# Editing a minibinder against a Halogeometricum DUF7344 protein

The starting design is a 90-residue minibinder that rests its third and fourth helices, and the loop between them, against a DUF7344 domain-containing protein from Halogeometricum. All structures and binding effects here are computed, not measured.

Target sequence: MFETLADATPRRVLLALTDDAPVTVRTLARRVEPDSRVSSTRTVLRHQHLPKLERHGFVWWDRADGTVGRGSRWSDVRSILDAIEYPAERTVPA

Starting design: PSASEKRIAFAKKIINGMLEALEETKGEKDDWVKVAFKKLEELQKEANEEESKLLKIGFDFIQDVKEGDEDKVSEKDVEMVGNAILLLAQ

Here is the predicted structure of the unmutated complex.
């Protein structure tokens, strides 16, 4: 689970969906990689990141409409994302 | 070679085809789309089922470029998509 969210791109997808959901894949592409081309980012989202997030239940993805929303396990991924953003709370046990 | 090694080698052929298309067209969108499509079409003739899944990413990228508003394709674009193809091949 942490390994899925170690990459910045899926974290940015989840943060974007925190702000607004559902959204189009095109809107996500602009938001998660603002310095990159939309076309290449759309391809990578559709083939690499969204399938993985969908398998974990973190997002739902309607391929026909090209829309993405908060999945059935949204509260679980929000808790994990918060732990990553505040790593001081992840202390090593003694 | 192992099945994984064959998939990775094929993935590199896809990426090289898209990069060759960049060199031939200087990244002009409409020209790149045509040339890249032709190169991937040739690879498709030899592709097995697993290799065809890798090609689908390349063909989807070509379609995304065709539908997009950008007037050029860059090496960074090809490298970004190429990394996704390599990850699926592993």
């Amino acid at each position: 689970m942490f390994e899925t969210l170690a990459d910045a791109t899926p974290r940015r997808v989840l943060l974007a969906l925190t702000d607004d959901a559902p959204v189009t894949v095109r809107t996500l592409a602009r938001r998660v990689e603002p310095d990159s081309r939309v076309s290449s980012t759309r391809t990578v989202l559709r083939h690499q990141h969204l399938p993985k997030l969908e398998r974990h239940g973190f997002v739902w993805w309607d391929r026909a409409d090209g829309t993405v929303g908060r999945g059935s396990r949204w509260s679980d991924v929000r808790s994990i994302l918060d732990a990553i953003e505040y790593p001081a709370e992840r202390t090593v046990p003694a | 070679p192992s099945a994984s090694e064959k998939r990775i080698a094929f993935a590199k052929k896809i990426i090289n085809g898209m990069l060759e298309a960049l060199e031939e067209t200087k990244g002009e969108k409409d020209d790149w789309v045509k040339v890249a499509f032709k190169k991937l079409e040739e690879l498709q003739k030899e592709a097995n089922e697993e290799e065809s899944k890798l090609l689908k990413i390349g063909f989807d990228f070509i379609q995304d470029v065709k539908e997009g508003d950008e007037d050029k394709v860059s090496e960074k674009d090809v490298e970004m998509v190429g990394n996704a193809i390599l990850l699926l091949a592993q």

The target offers a polar site: a loop carrying R37, then a helix presenting S39, S40, R42, T43, R46, H47 and Q48. From the binder's helix 3, D60 and D64 form salt bridges with the helical arginines, while I57 and F61 provide nonpolar packing. Binder E70 and K72 meet the target's loop, and helix 4 adds D77, M80, V81 and L87.

Each variant is compared with the working design, the best one so far.

## D64Q and D77Q

The D64Q and D77Q variant scores far below the starting design and cannot be placed reliably on the target. Binder D64 had paired with target R42 and R46, while D77 lay against R37 and hydrogen-bonded to S40. Glutamine is longer and uncharged, which may matter beside these arginines, but either edit could be responsible.

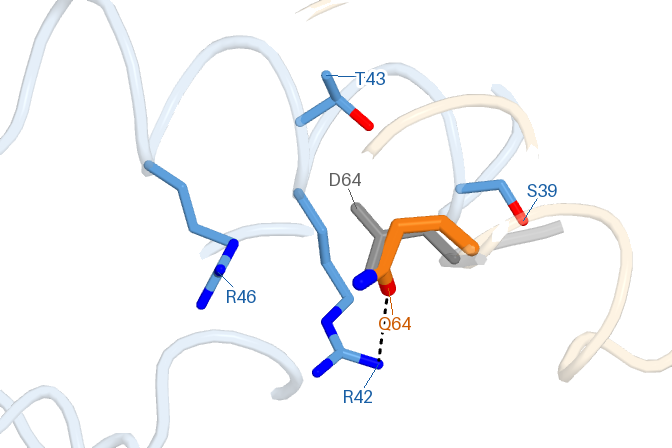
D64Q with target S39, R42, T43 and R46, showing the old side chain in gray, the new in orange and the target's residues in blue. Only one of the repeated predictions is pictured each time, with dashes for its possible hydrogen bonds; the text goes by what most predictions agree on, which may be fewer bonds.

## I57M and D60Y

Together, I57M and D60Y are predicted to be severely damaging, and no convincing complex emerges. Both original residues touched target H47, with D60 also hydrogen-bonding to it and forming a salt bridge with R46. A bulky, neutral tyrosine seems poorly suited to that double role, though the flexible methionine may contribute.

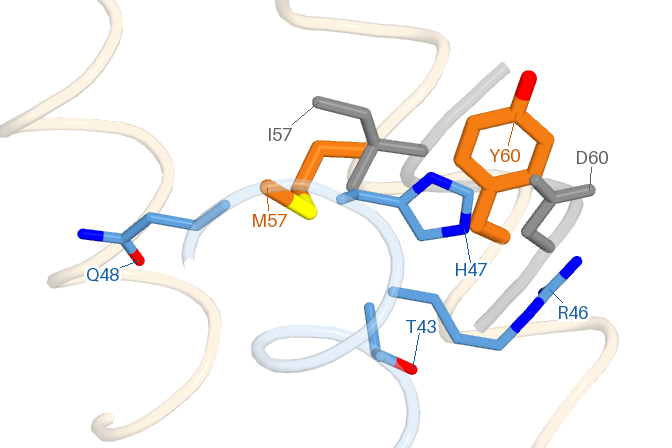
D60Y and I57M beside target T43, R46, H47 and Q48.

## D77E and M80V

D77E with M80V is predicted to be tolerated, but brings no gain and is not kept. Binder E77 still lies against target R37 and S40, without the hydrogen bond, and the shorter V80 only grazes S40 and V44. A new salt bridge from binder E67 to target R42 may help offset these losses.

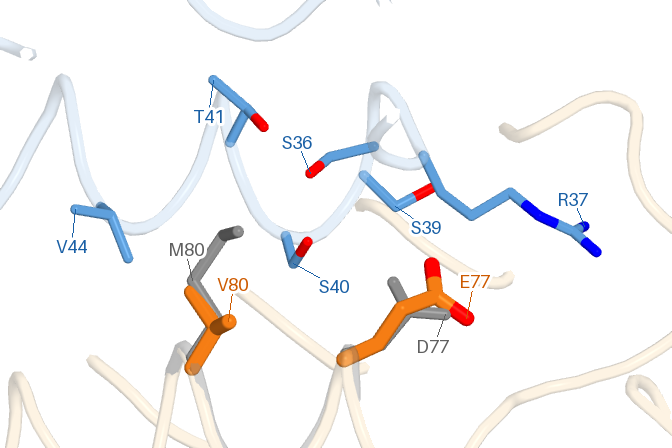
D77E and M80V near target R37, S40 and V44.

## D60N and F61T

Combining D60N with F61T gives a variant that scores far below the working design, with no dependable binding geometry. Asparagine lacks the charge that D60 offered target R46, and threonine is much smaller than the ring that covered target S39, S40 and T43. Either loss could undermine helix 3's fit.

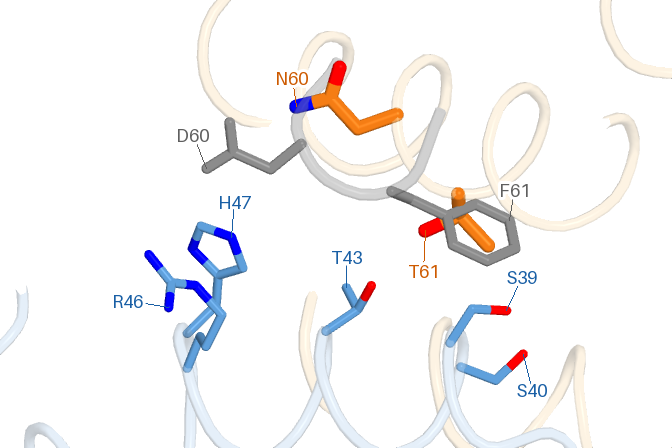
F61T and D60N with target S39, S40, T43, R46 and H47.

## E67N and E70L

The pair E67N and E70L is predicted to be highly damaging, leaving the binder's placement uncertain. Binder E67 only brushed target R42, but E70 hydrogen-bonded to the backbone of V38 and S39. Carboxylates suit the exposed amide groups at the start of a helix, so leucine is the likelier culprit.

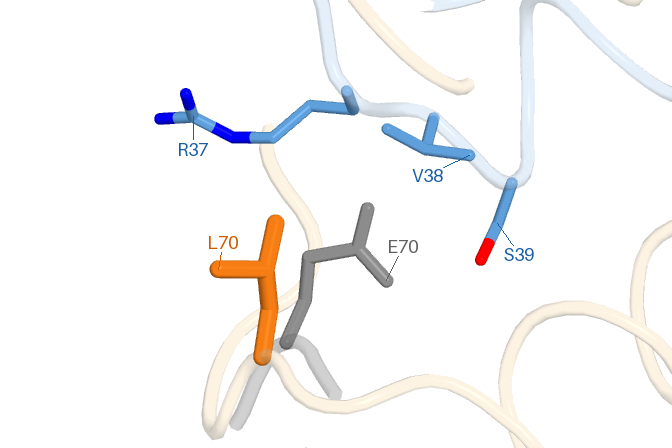
E70L beside target R37, V38 and S39.

## D64Y and D77Q

With D64Y and D77Q, the design scores far below the working one and has no trustworthy bound structure. Tyrosine may crowd the space D64 occupied by target S39, R42 and T43. However, this variant shares D77Q with the first, so that edit could account for both results.

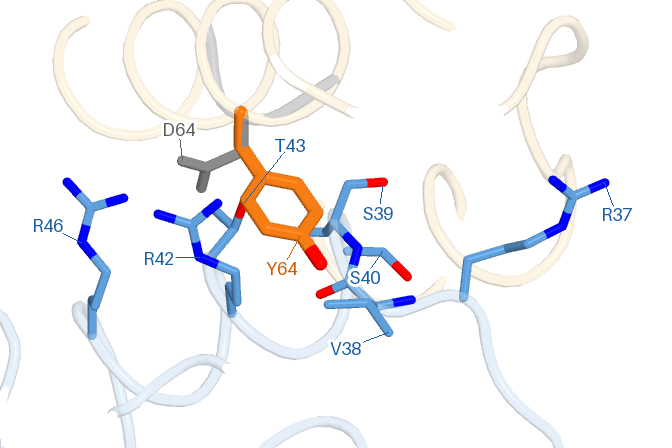
D64Y, overlaid on the earlier design's pose, near target S39, R42, T43 and R46.

## I57V and D77H

I57V plus D77H scores below the working design. Binder V57 still touches target H47, while H77 keeps the packing against R37 and S40 and trades a hydrogen bond to S40 for one to R37's backbone. These contacts do not clearly explain the drop, though losing a negative charge beside arginine may matter.

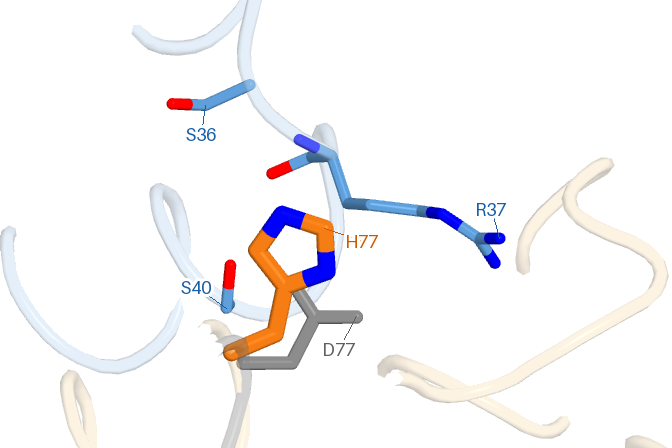
D77H with target S36, R37 and S40, the old binder overlaid on the new pose.

## K72D and L88N

K72D and L88N are predicted to be advantageous, and both enter the working design. Binder position 72 keeps its backbone hydrogen bond to target R37, and reversing its charge adds a salt bridge. N88 hydrogen-bonds to the backbone of target H47, where leucine made no lasting contact. Both changes make chemical sense, and neither can take sole credit.

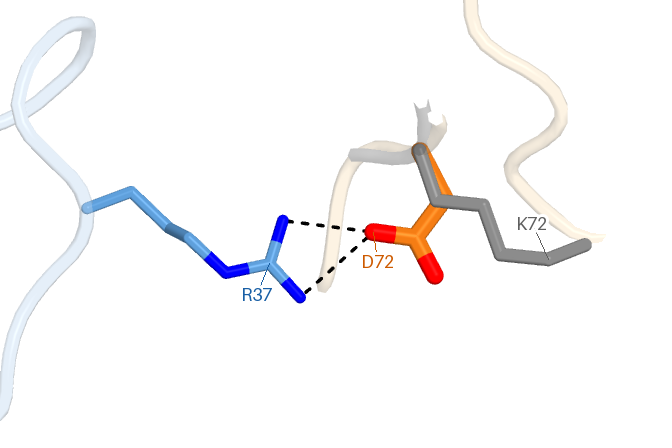
K72D beside target R37.

## I57L and F61R

The variant carrying I57L and F61R scores far below the new working design and finds no well-defined position on the target. Leucine is a modest change beside target H47. Arginine looks more disruptive, replacing the ring against target S40 and T43 with a positive charge near an already arginine-rich surface.

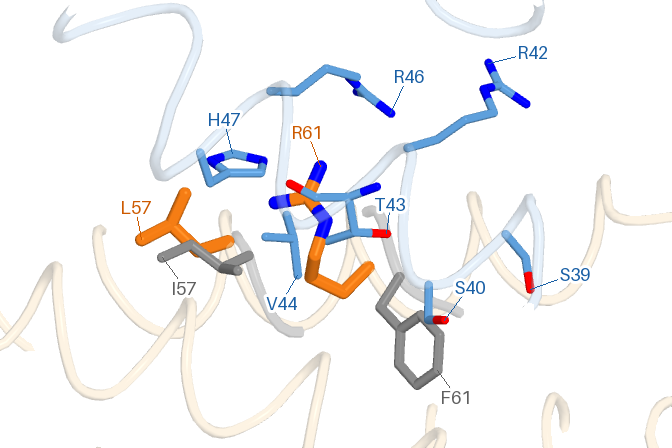
F61R and I57L, overlaid on the earlier design's pose, near target S40, R42, T43 and H47.

## M80D and V81Y

M80D with V81Y is predicted to be very damaging, and the complex cannot be modelled with confidence. Binder V81 sat against target S40 and T43, where tyrosine may be too large. M80 only skimmed the target, but aspartate there could pay a penalty for shedding water.

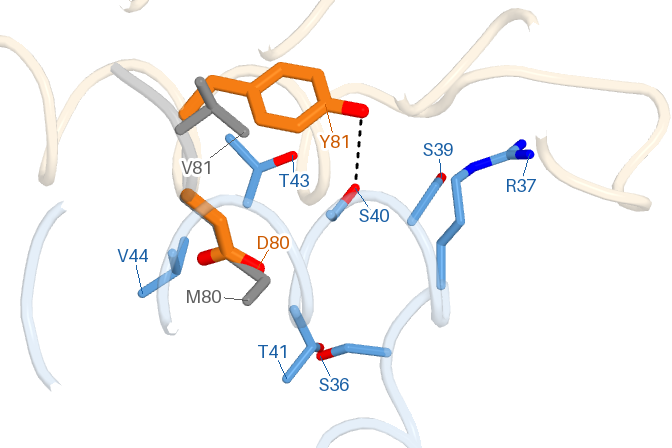
V81Y and M80D near target S36, S40, T43 and V44.

## D64L and L87Y

The D64L and L87Y variant scores above the working design and replaces it. Binder L64 keeps the packing against target S39 and R42 but gives up the salt bridges to R42 and R46 and the hydrogen bond to T43. Y87 rests on target Q48, as leucine did.

Nearby, binder E70 gains a salt bridge to target R37 and a hydrogen bond to S39, and D71's backbone engages R37, though D72 loses its salt bridge. The gain could come from this rearrangement, from leucine being easier to bury, or from tyrosine's broader surface. A charge at position 64 evidently is not essential in this setting.

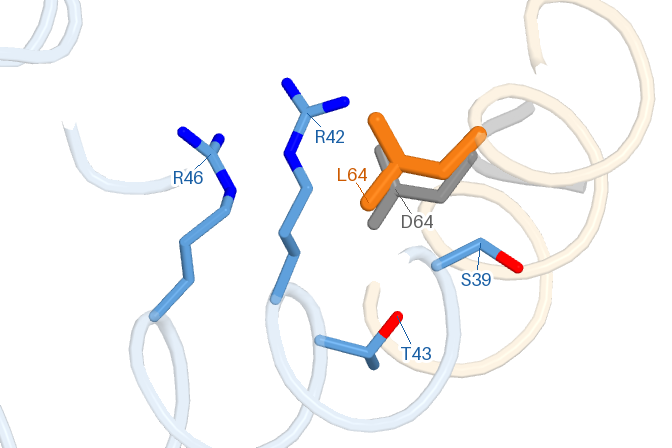
D64L with target S39, R42, T43 and R46.

## V65A and E70D

V65A and E70D score about level with the working design, which stays unchanged. Binder A65 loses valine's contact with target R37. The shorter D70 retains the R37 salt bridge but drops the hydrogen bonds to target V38 and S39, while binder D72 regains its own salt bridge. Set beside the E70L variant, this suggests that charge matters more at position 70 than those hydrogen bonds.

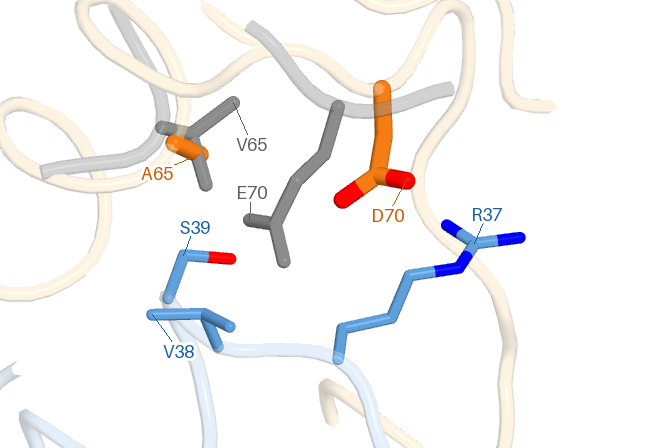
E70D and V65A beside target R37, V38 and S39.

## M80S and N88Q

Making M80S and N88Q together is predicted to be strongly damaging. In the working design, binder M80 spreads across target S36, S40 and V44, whereas serine scarcely reaches V44. Q88 preserves the hydrogen bond to target H47's backbone, so lost packing at position 80 is the more plausible cause. Valine's earlier tolerance hints that nonpolar character counts more than length.

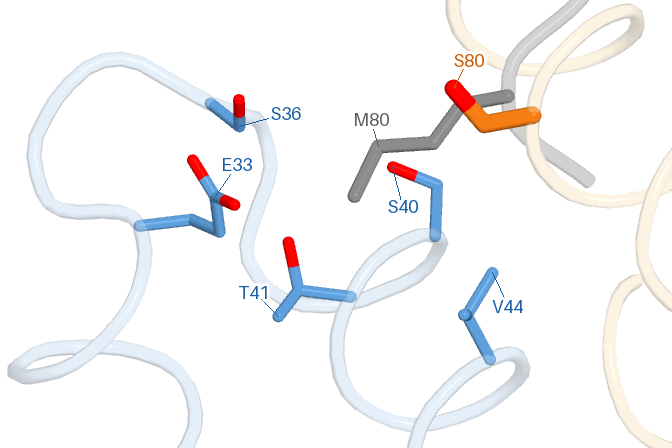
M80S near target S36, S40, T41 and V44.

## F61H and N88T

F61H paired with N88T scores below the working design. Binder H61 still covers target S39, S40 and T43, even adding a hydrogen bond to T43. However, T88 loses the bond to target H47's backbone, and binder E70 and D71 lose polar contacts. The new bond may not repay those losses or the cost of burying a more polar ring.

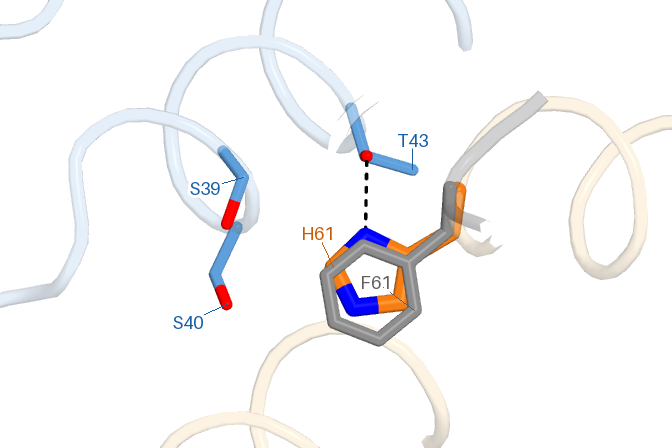
F61H against target S39, S40 and T43.

## L64D and D72F

L64D and D72F are predicted to be heavily damaging. Binder D64 recovers its salt bridge to target R42 and its hydrogen bond to T43. F72, though, merely leans on target R37, and the backbone bonds from binder positions 71 and 72 disappear along with E70's salt bridge. Since earlier working designs accommodated D64, the disturbed loop is a reasonable suspect, although removing leucine may add to the cost.

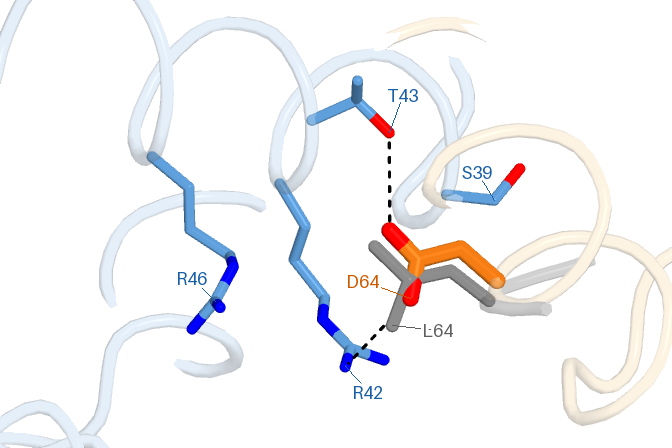
L64D with target S39, R42, T43 and R46.

## I57Q and V73D

The I57Q and V73D variant scores far below the working design, with no credible docked arrangement. Glutamine puts a polar group where binder I57 packed against target H47. V73 had only a glancing contact with target R37, so aspartate there might act by changing the binder's own loop shape.

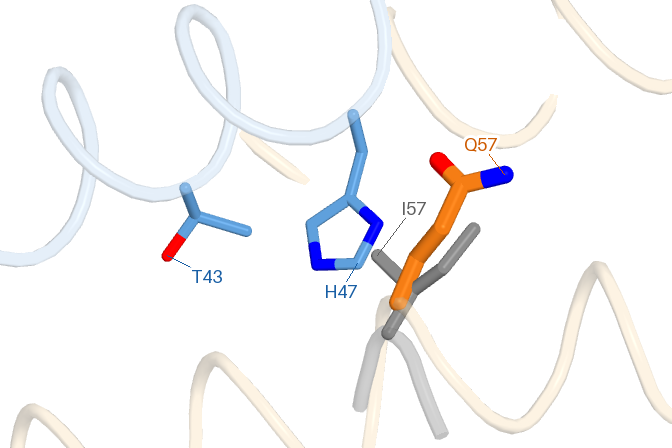
I57Q beside target T43 and H47.

## The design with D64L, K72D, L87Y and L88N

The best design carries D64L, K72D, L87Y and L88N. It scores far above the start, and its interface is predicted with confidence.

Final sequence: PSASEKRIAFAKKIINGMLEALEETKGEKDDWVKVAFKKLEELQKEANEEESKLLKIGFDFIQLVKEGDEDDVSEKDVEMVGNAILYNAQ

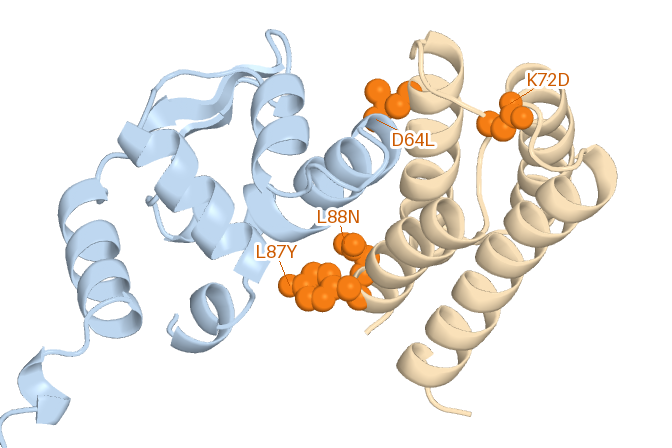
The whole final complex, with the target pale blue, the binder pale orange and side chains that differ from the start as orange spheres.

## What this target wants from a binder

The predictions favor a nonpolar center, even against this polar helix. Binder F61, L64, M80 and V81 cover the stretch from target S39 to V44, with I57 against H47 and Y87 against Q48.

Around that center, they favor acids and well-placed hydrogen bonds. Binder D60 pairs with target R46 and H47. Acidic residues at 70, 72 and 77 surround target R37, which also bonds to the binder's backbone at 71 and 72, and either aspartate or glutamate appears acceptable at 70 and 77. Asparagine at 88 reaches the backbone of target H47.

Because the edits come in pairs, single-position rules remain inferences. The predictions argue against polar replacements at 57, 61 and 80, bulky aromatics at 60, 64, 72 and 81, and removing the negative charge at 60, 70 or 77.